Scientist: The site on this DapH/DapD/GlmU-related protein from Porphyromonas mixes acidic side chains with tryptophan, methionine and other nonpolar groups. How does a nanobody cover such a surface while satisfying its charges?

The target: MKLLKIETEDGAVIEYRYKDVEQLKRLLPRSLRIKIGSDVELGNYVLIRENVKIGDGCIIGDDVEICSDVKIGNNVQIGAWCTIMDGVRIKDNAYLSPATDVTGE

The starting nanobody: QVQLVESGGSLVQPGGSLRLSCAASGRTSILRAVGWFRQAPGKEREFVAAIELRGGITNYADSAKGRFTLSRDNTKNTVYLQMNSLKPDDTAVYYCAARPHAYLSKSPELYDYWGQGTQVTVSS

Predicted starting complex, target first:
Amino acid sequence: MKLLKIETEDGAVIEYRYKDVEQLKRLLPRSLRIKIGSDVELGNYVLIRENVKIGDGCIIGDDVEICSDVKIGNNVQIGAWCTIMDGVRIKDNAYLSPATDVTGE
Amino acid sequence: QVQLVESGGSLVQPGGSLRLSCAASGRTSILRAVGWFRQAPGKEREFVAAIELRGGITNYADSAKGRFTLSRDNTKNTVYLQMNSLKPDDTAVYYCAARPHAYLSKSPELYDYWGQGTQVTVSS
């Protein structure tokens, strides 16, 4: 079982325990506008905020935090402990080494 | 083990200024962000402002924008909250908190380390 955390705009934190990503997709409320593609791997203790898209084939490490309005392309690999700030767009095939902070530029 | 200690809380008149300090000690290299929260009697702890320790990016609550300024001194492992144009509604216990992630969360639940708090009172 892995844990996903969601922070809402009003600051509430919601935890989802899940076995696999396809189960997680069914658990997430549609109102959060979180879209996760096919063949995505998520690490444990990932934080995702509202209006996030993760493309197909991505590998997201443990303790990654993905802020609001982030768009992640296909086949992206994000190392553990990375933080992807609000509004960031990550191109297809990108690789982020662990503990990288990506800002809105 | 990380310890946070706030200081600088005081009684001030409306329109006055205070500078709060949050000094970190122990295993401080793991910290990525410091936030300030406040709690008035009978209310829940609310977000005031946060700063990311490597790049210096800041996030301010609407109630703090334009009046409060975060800064840091990495040589002293200390974050400062400069509070200007203080109002009676700013009266609260102010807490600093820290987390090992760069995201400047407004949620107290996402902060791992907390100080004991320092009282700020704004009264005519």

Colleague: Initially, mostly through CDR3. Binder Arg99 and His101 meet target Glu65, binder Pro100 and His101 rest on target Trp81, and binder Ser105 and Ser107 hydrogen-bond to target Glu7. Numbering is sequential along each chain, not an antibody scheme. All structures and outcomes here come from computation, not experiment.

Scientist: If R32D goes into the binder, is the complex more or less stable?

Colleague: Far less stable, by prediction. Arg32 in CDR1 forms a salt bridge with target Asp101. Aspartate would replace that attraction with repulsion, a likely cause, although this candidate has no reliable pose to inspect.

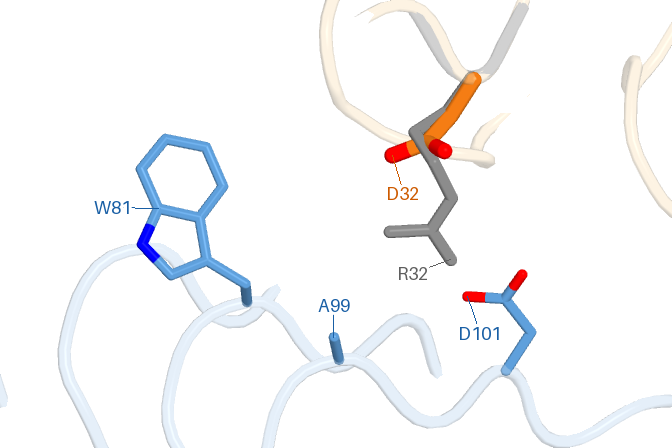
R32D overlaid on the earlier pose near target Trp81, Ala99 and Asp101, with the old side chain gray, the new one orange and target residues blue. In every panel, a dashed line is a polar contact in that particular model; some don't hold up in repeat predictions, and the text doesn't count them.

Scientist: Following S105T, how does the binder compare with the baseline?

Colleague: It is predicted to bind better and becomes the baseline. Threonine keeps the hydrogen bond to target Glu7, and its extra methyl may restrict the loop. Binder Tyr103 trades its contacts with target Glu7 for packing on Met85, while binder Ala102 leaves target Thr83, so the contacts offer no simple explanation.

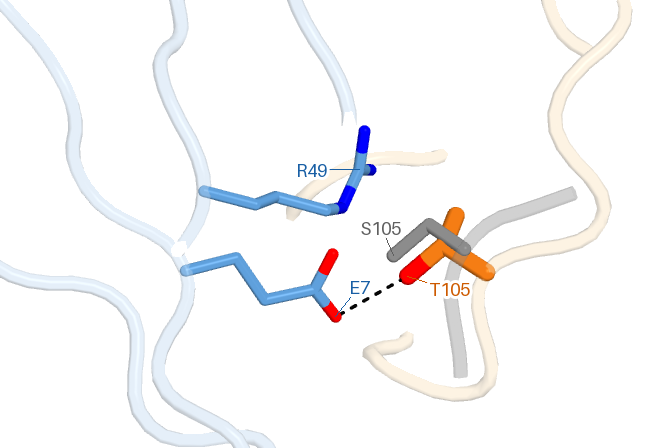
S105T beside target Glu7 and Arg49.

Scientist: Characterise the effect of R99K with S107R.

Colleague: Strongly unfavourable in the model, with no dependable placement. Binder Arg99 pairs with target Glu65, despite lying near target Arg49, and binder Ser107 bonds to target Glu7 and the Gly11 backbone. Lysine may pair less well, or arginine may crowd the serine's spot.

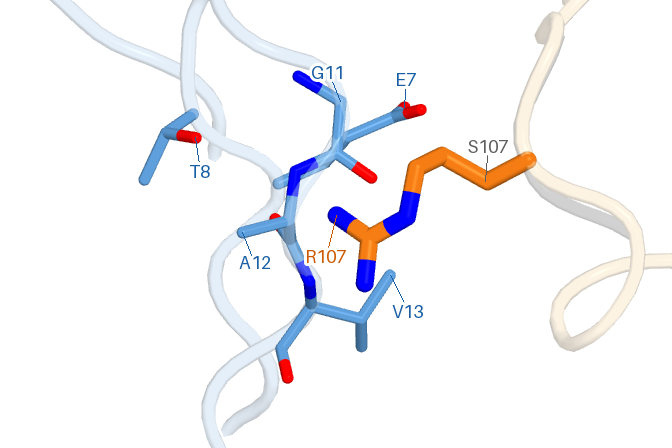
S107R overlaid on the earlier pose near target Glu7, Gly11 and Val13.

Scientist: Is H101T with Y103R expected to enhance or reduce affinity?

Colleague: It is expected to reduce it greatly, and the pose becomes uncertain. Binder His101 bonds to the backbone of target Asp63 and lies against Glu65 and Trp81. Binder Tyr103 covers target Arg49, Cys67 and Met85. Removing both rings probably sacrifices packing, and the new arginine could repel target Arg49.

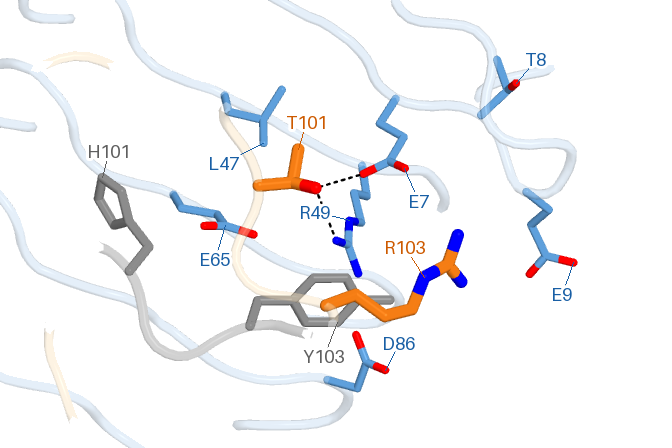
H101T and Y103R with target Glu7, Leu47, Arg49 and Glu65.

Scientist: Would skipping H101R with T105S mean missing a better binder?

Colleague: No, predicted binding declines. Binder Arg101 gains a salt bridge to target Glu65 and hydrogen bonds to Thr83 and the Trp81 and Cys82 backbones. However, binder Pro100 comes off target Trp81, and the earlier threonine edit is undone, though serine still bonds to target Glu7. Extra polar contacts don't guarantee a better candidate.

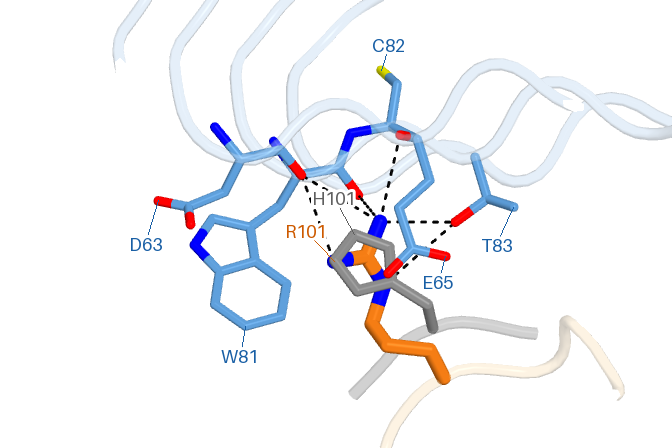
H101R among target Asp63, Glu65, Trp81, Cys82 and Thr83.

Scientist: If R99T were adopted, would it be worth keeping?

Colleague: No, modelled binding declines. Threonine loses the salt bridge to target Glu65 and finds no lasting partner. The pose shifts: binder Pro100 leaves target Trp81, and binder His101 exchanges target Asp63 and Glu65 for Tyr45. That suggests the long, positive arginine helps position CDR3.

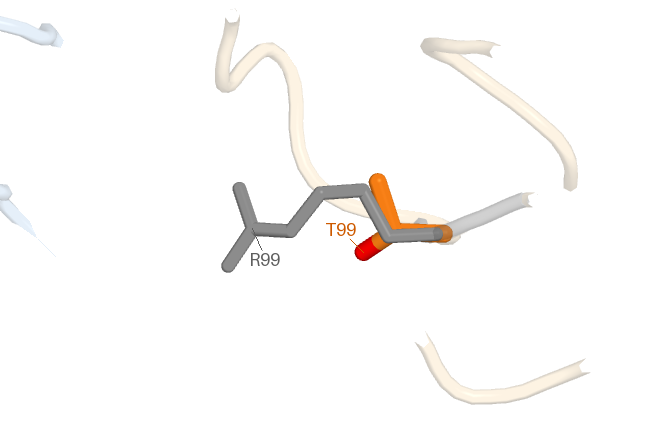
R99T with the old binder overlaid on the new pose and no target residue near enough to draw.

Scientist: Would R99Q with T105W make the complex more or less stable?

Colleague: Much less stable, the prediction says, with no trustworthy pose. Glutamine lacks the charge that pairs with target Glu65, and tryptophan replaces the small hydroxyl beside target Glu7 with a bulky ring. Either could be responsible.

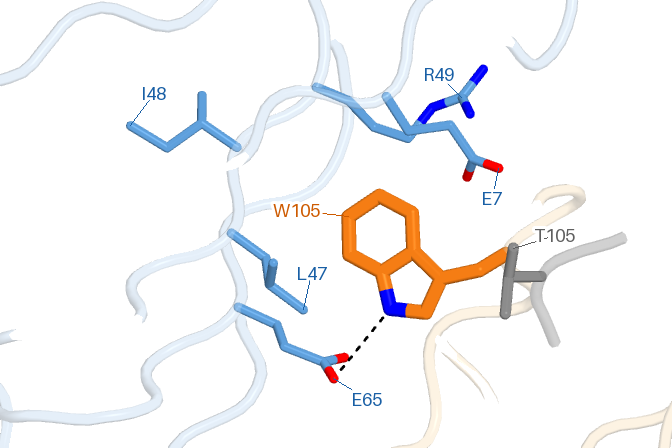
T105W with target Glu7, Leu47, Arg49 and Glu65.

Scientist: How does P100G compare with the baseline?

Colleague: It is predicted to bind comparably, so the baseline keeps proline. Glycine only grazes target Trp81, where the proline ring packs. That contact appears dispensable in this candidate.

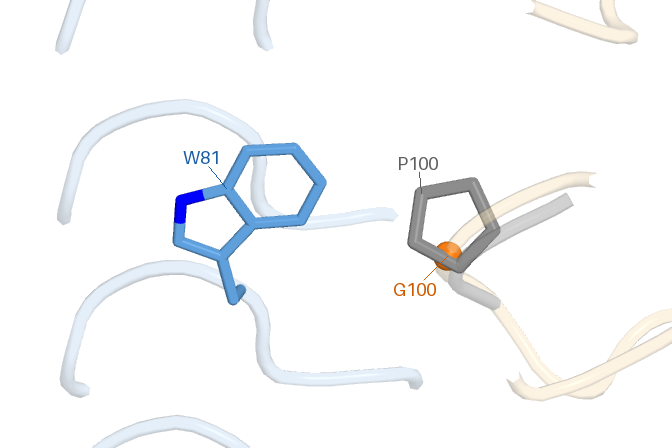
P100G beside target Trp81.

Scientist: What is the effect of L104P with S107A?

Colleague: Favourable: computed binding improves, and both edits enter the baseline. Binder Leu104 has no consistent contact, whereas proline brushes target Met85. Alanine gives up serine's hydrogen bonds to target Glu7 and Gly11. Elsewhere, binder Ile57 settles on target Met85, and binder Ala102 gains packing and a backbone hydrogen bond with target Thr83. The pair may seat the loop better, perhaps through proline's rigidity, but neither edit is isolated.

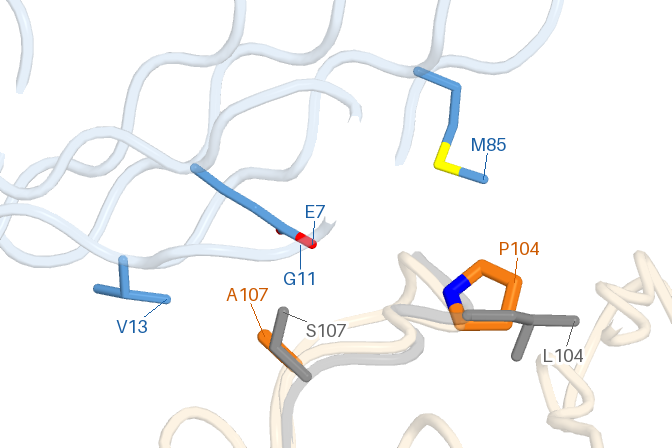
L104P and S107A with target Glu7, Gly11, Val13 and Met85.

Scientist: Should A102S with Y103N raise or lower affinity?

Colleague: It is expected to lower it. Serine adds a hydrogen bond to target Asp101, and asparagine bonds to target Glu7, Arg49 and Glu65, but tyrosine's packing on Arg49 and Met85 is gone. Polar groups must shed water to make such bonds, so they may not repay the lost packing.

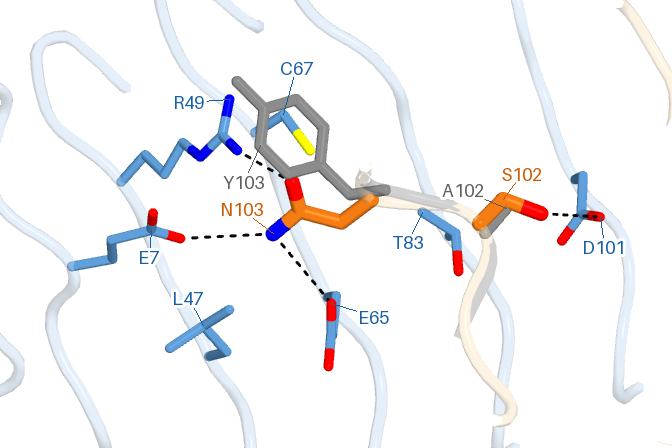
A102S and Y103N with target Glu7, Arg49, Glu65, Cys67, Thr83 and Asp101.

Scientist: If I leave out T105A with K106R, do I miss a better binder?

Colleague: No, it is predicted to bind worse. Alanine lacks the hydroxyl that bonds to target Glu7. Binder Lys106 bonds to the backbone of target Glu9 and lies along Asp10 and Gly11; arginine exchanges those contacts for a backbone hydrogen bond with Glu7. Binder Ala102 also loses its bond to target Thr83. Any of these losses could matter.

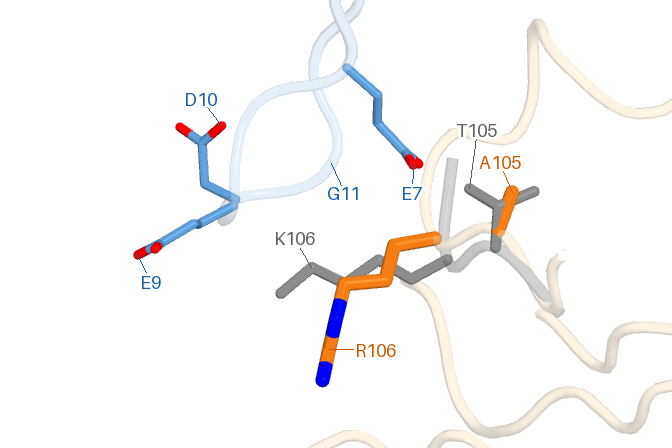
T105A and K106R with target Glu7, Glu9, Asp10 and Gly11.

Scientist: Would H101L with K106S be worth adopting?

Colleague: No, predicted binding falls sharply, and no convincing pose emerges. Leucine cannot reproduce histidine's hydrogen bonds to target Asp63 and Glu65, and serine is probably too short to follow lysine along the target's Glu9 to Gly11 loop.

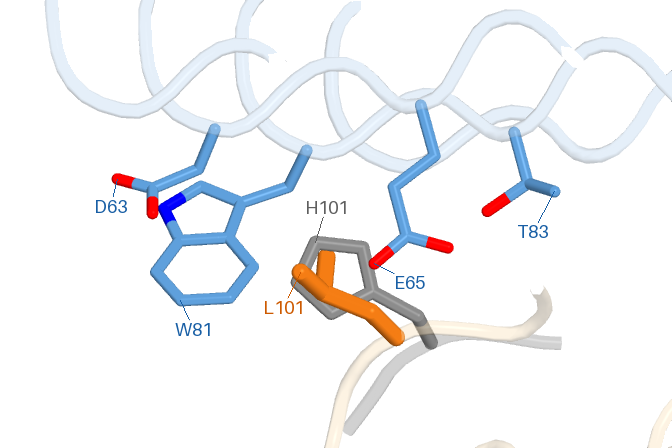
H101L overlaid on the earlier pose near target Asp63, Glu65, Trp81 and Thr83.

Scientist: With E52M and Y103N, is the complex more or less stable?

Colleague: More stable in the model, and this becomes the baseline. Glu52 in CDR2 sits near the like charge of target Asp101, whereas methionine packs against target Asp101 and Thr103. Binder Asn103 retains only the contact with target Cys67, while binder Pro104 now packs against target Met85. Relief of repulsion is a plausible reason, especially since Y103N also appears in a poorer candidate, but E52M is never seen alone.

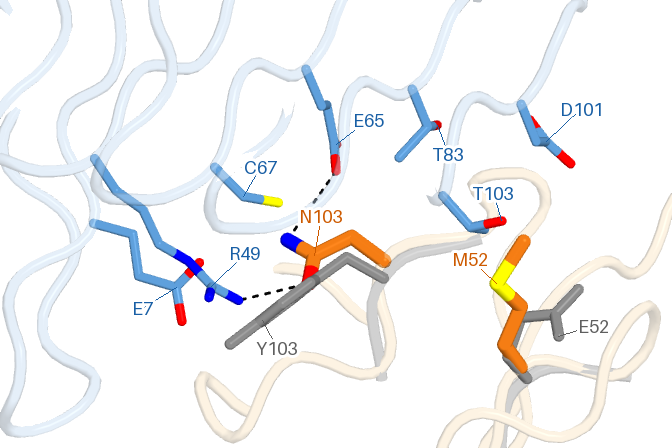
E52M and Y103N with target Arg49, Cys67, Asp101 and Thr103.

Scientist: Following P100G with A102S, how does binding compare?

Colleague: It is computed to be far worse than the baseline. Glycine loses target Trp81, and serine bonds to target Glu65 in place of alanine's packing on Thr83 and Asp101. Binder Pro104 and Ala107 also lose their packing on target Met85 and Gly11, respectively, suggesting that the loop sits differently.

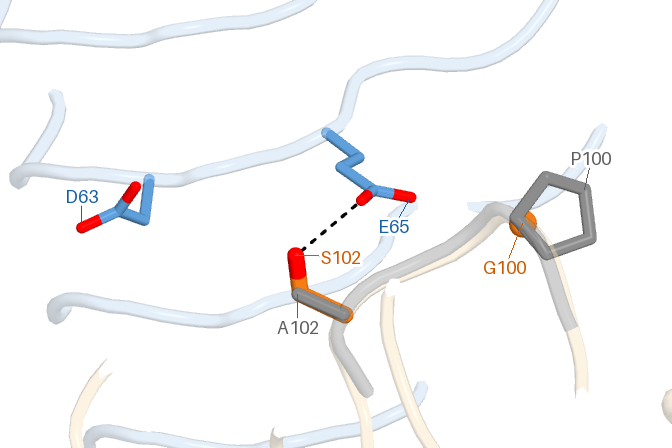
P100G and A102S near target Asp63 and Glu65, with the old binder overlaid on the new pose.

Scientist: How would you characterise R32T with A102R?

Colleague: Very unfavourable for predicted binding, with the placement unresolved. Threonine forfeits arginine's salt bridge to target Asp101 and probably its bond to the Trp81 backbone. The new arginine may not fit where alanine nestles against target Thr83 and Asp101.

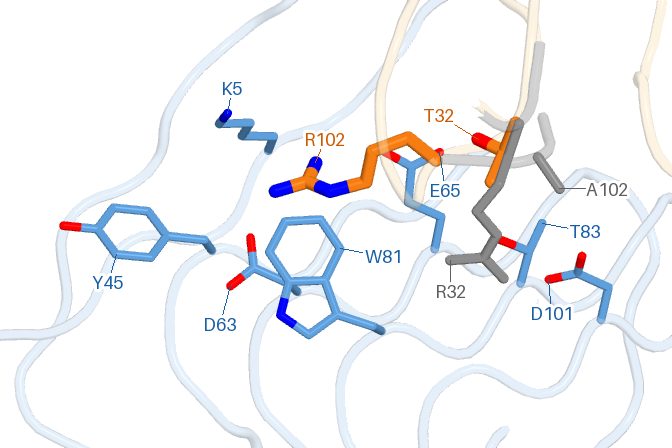
R32T and A102R overlaid on the earlier pose near target Asp63, Glu65, Trp81, Thr83 and Asp101.

Scientist: Is A102S alone expected to enhance or reduce affinity?

Colleague: It is expected to do neither, so alanine stays. Serine keeps the packing on target Thr83 and bonds to Asp101, but binder Arg32 loses its salt bridge and binder Met52 leaves target Thr103, perhaps an even trade. The large drop with P100G plus A102S therefore seems to require the glycine, either in this newer baseline or in combination with serine.

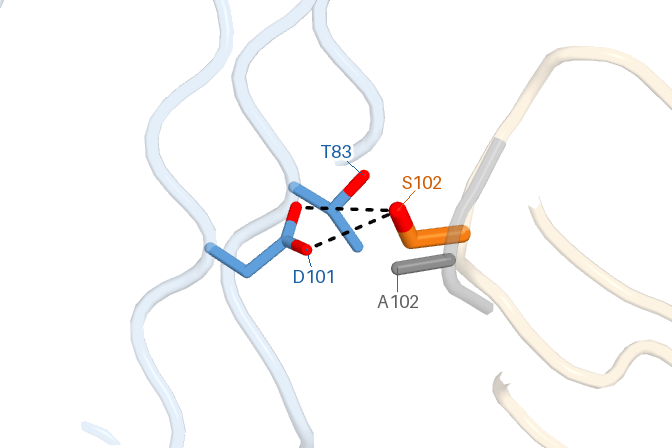
A102S beside target Thr83 and Asp101.

Scientist: Which design is best overall?

Colleague: The one carrying E52M, Y103N, L104P, S105T and S107A. It is predicted to bind far better than the start, with a confidently modelled interface.

Its sequence: QVQLVESGGSLVQPGGSLRLSCAASGRTSILRAVGWFRQAPGKEREFVAAIMLRGGITNYADSAKGRFTLSRDNTKNTVYLQMNSLKPDDTAVYYCAARPHANPTKAPELYDYWGQGTQVTVSS

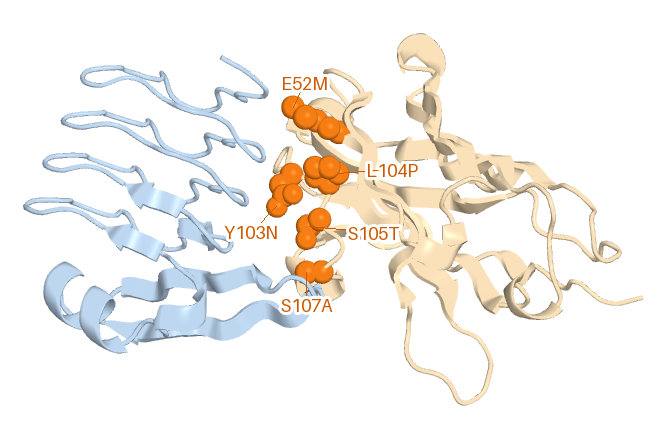
The final complex, with the target pale blue, the binder pale orange and side chains that differ from the start as orange spheres.

Scientist: What does this target want from a binder?

Colleague: The predictions favour arginines at binder positions 32 and 99, paired with target Asp101 and Glu65, and binder Pro100 and His101 against target Trp81, with the histidine also bonding to Glu65. They favour a small residue at binder position 102, threonine at 105 for target Glu7, and lysine at 106 along the neighbouring target loop. Binder Met52 with Asn103, and Pro104 with Ala107, are supported as pairs. Binder Glu109 and Leu110 rest on target Val13, but their preferences are untested.

The predictions argue against acidic side chains facing target Asp101 and against removing either arginine. Candidates with bulky residues at binder positions 102, 105 or 107 fare poorly, as do those replacing His101 or Lys106, though each carries a second edit. Overall, the models favour matched charges and a closely fitting CDR3 over simply adding hydrogen bonds.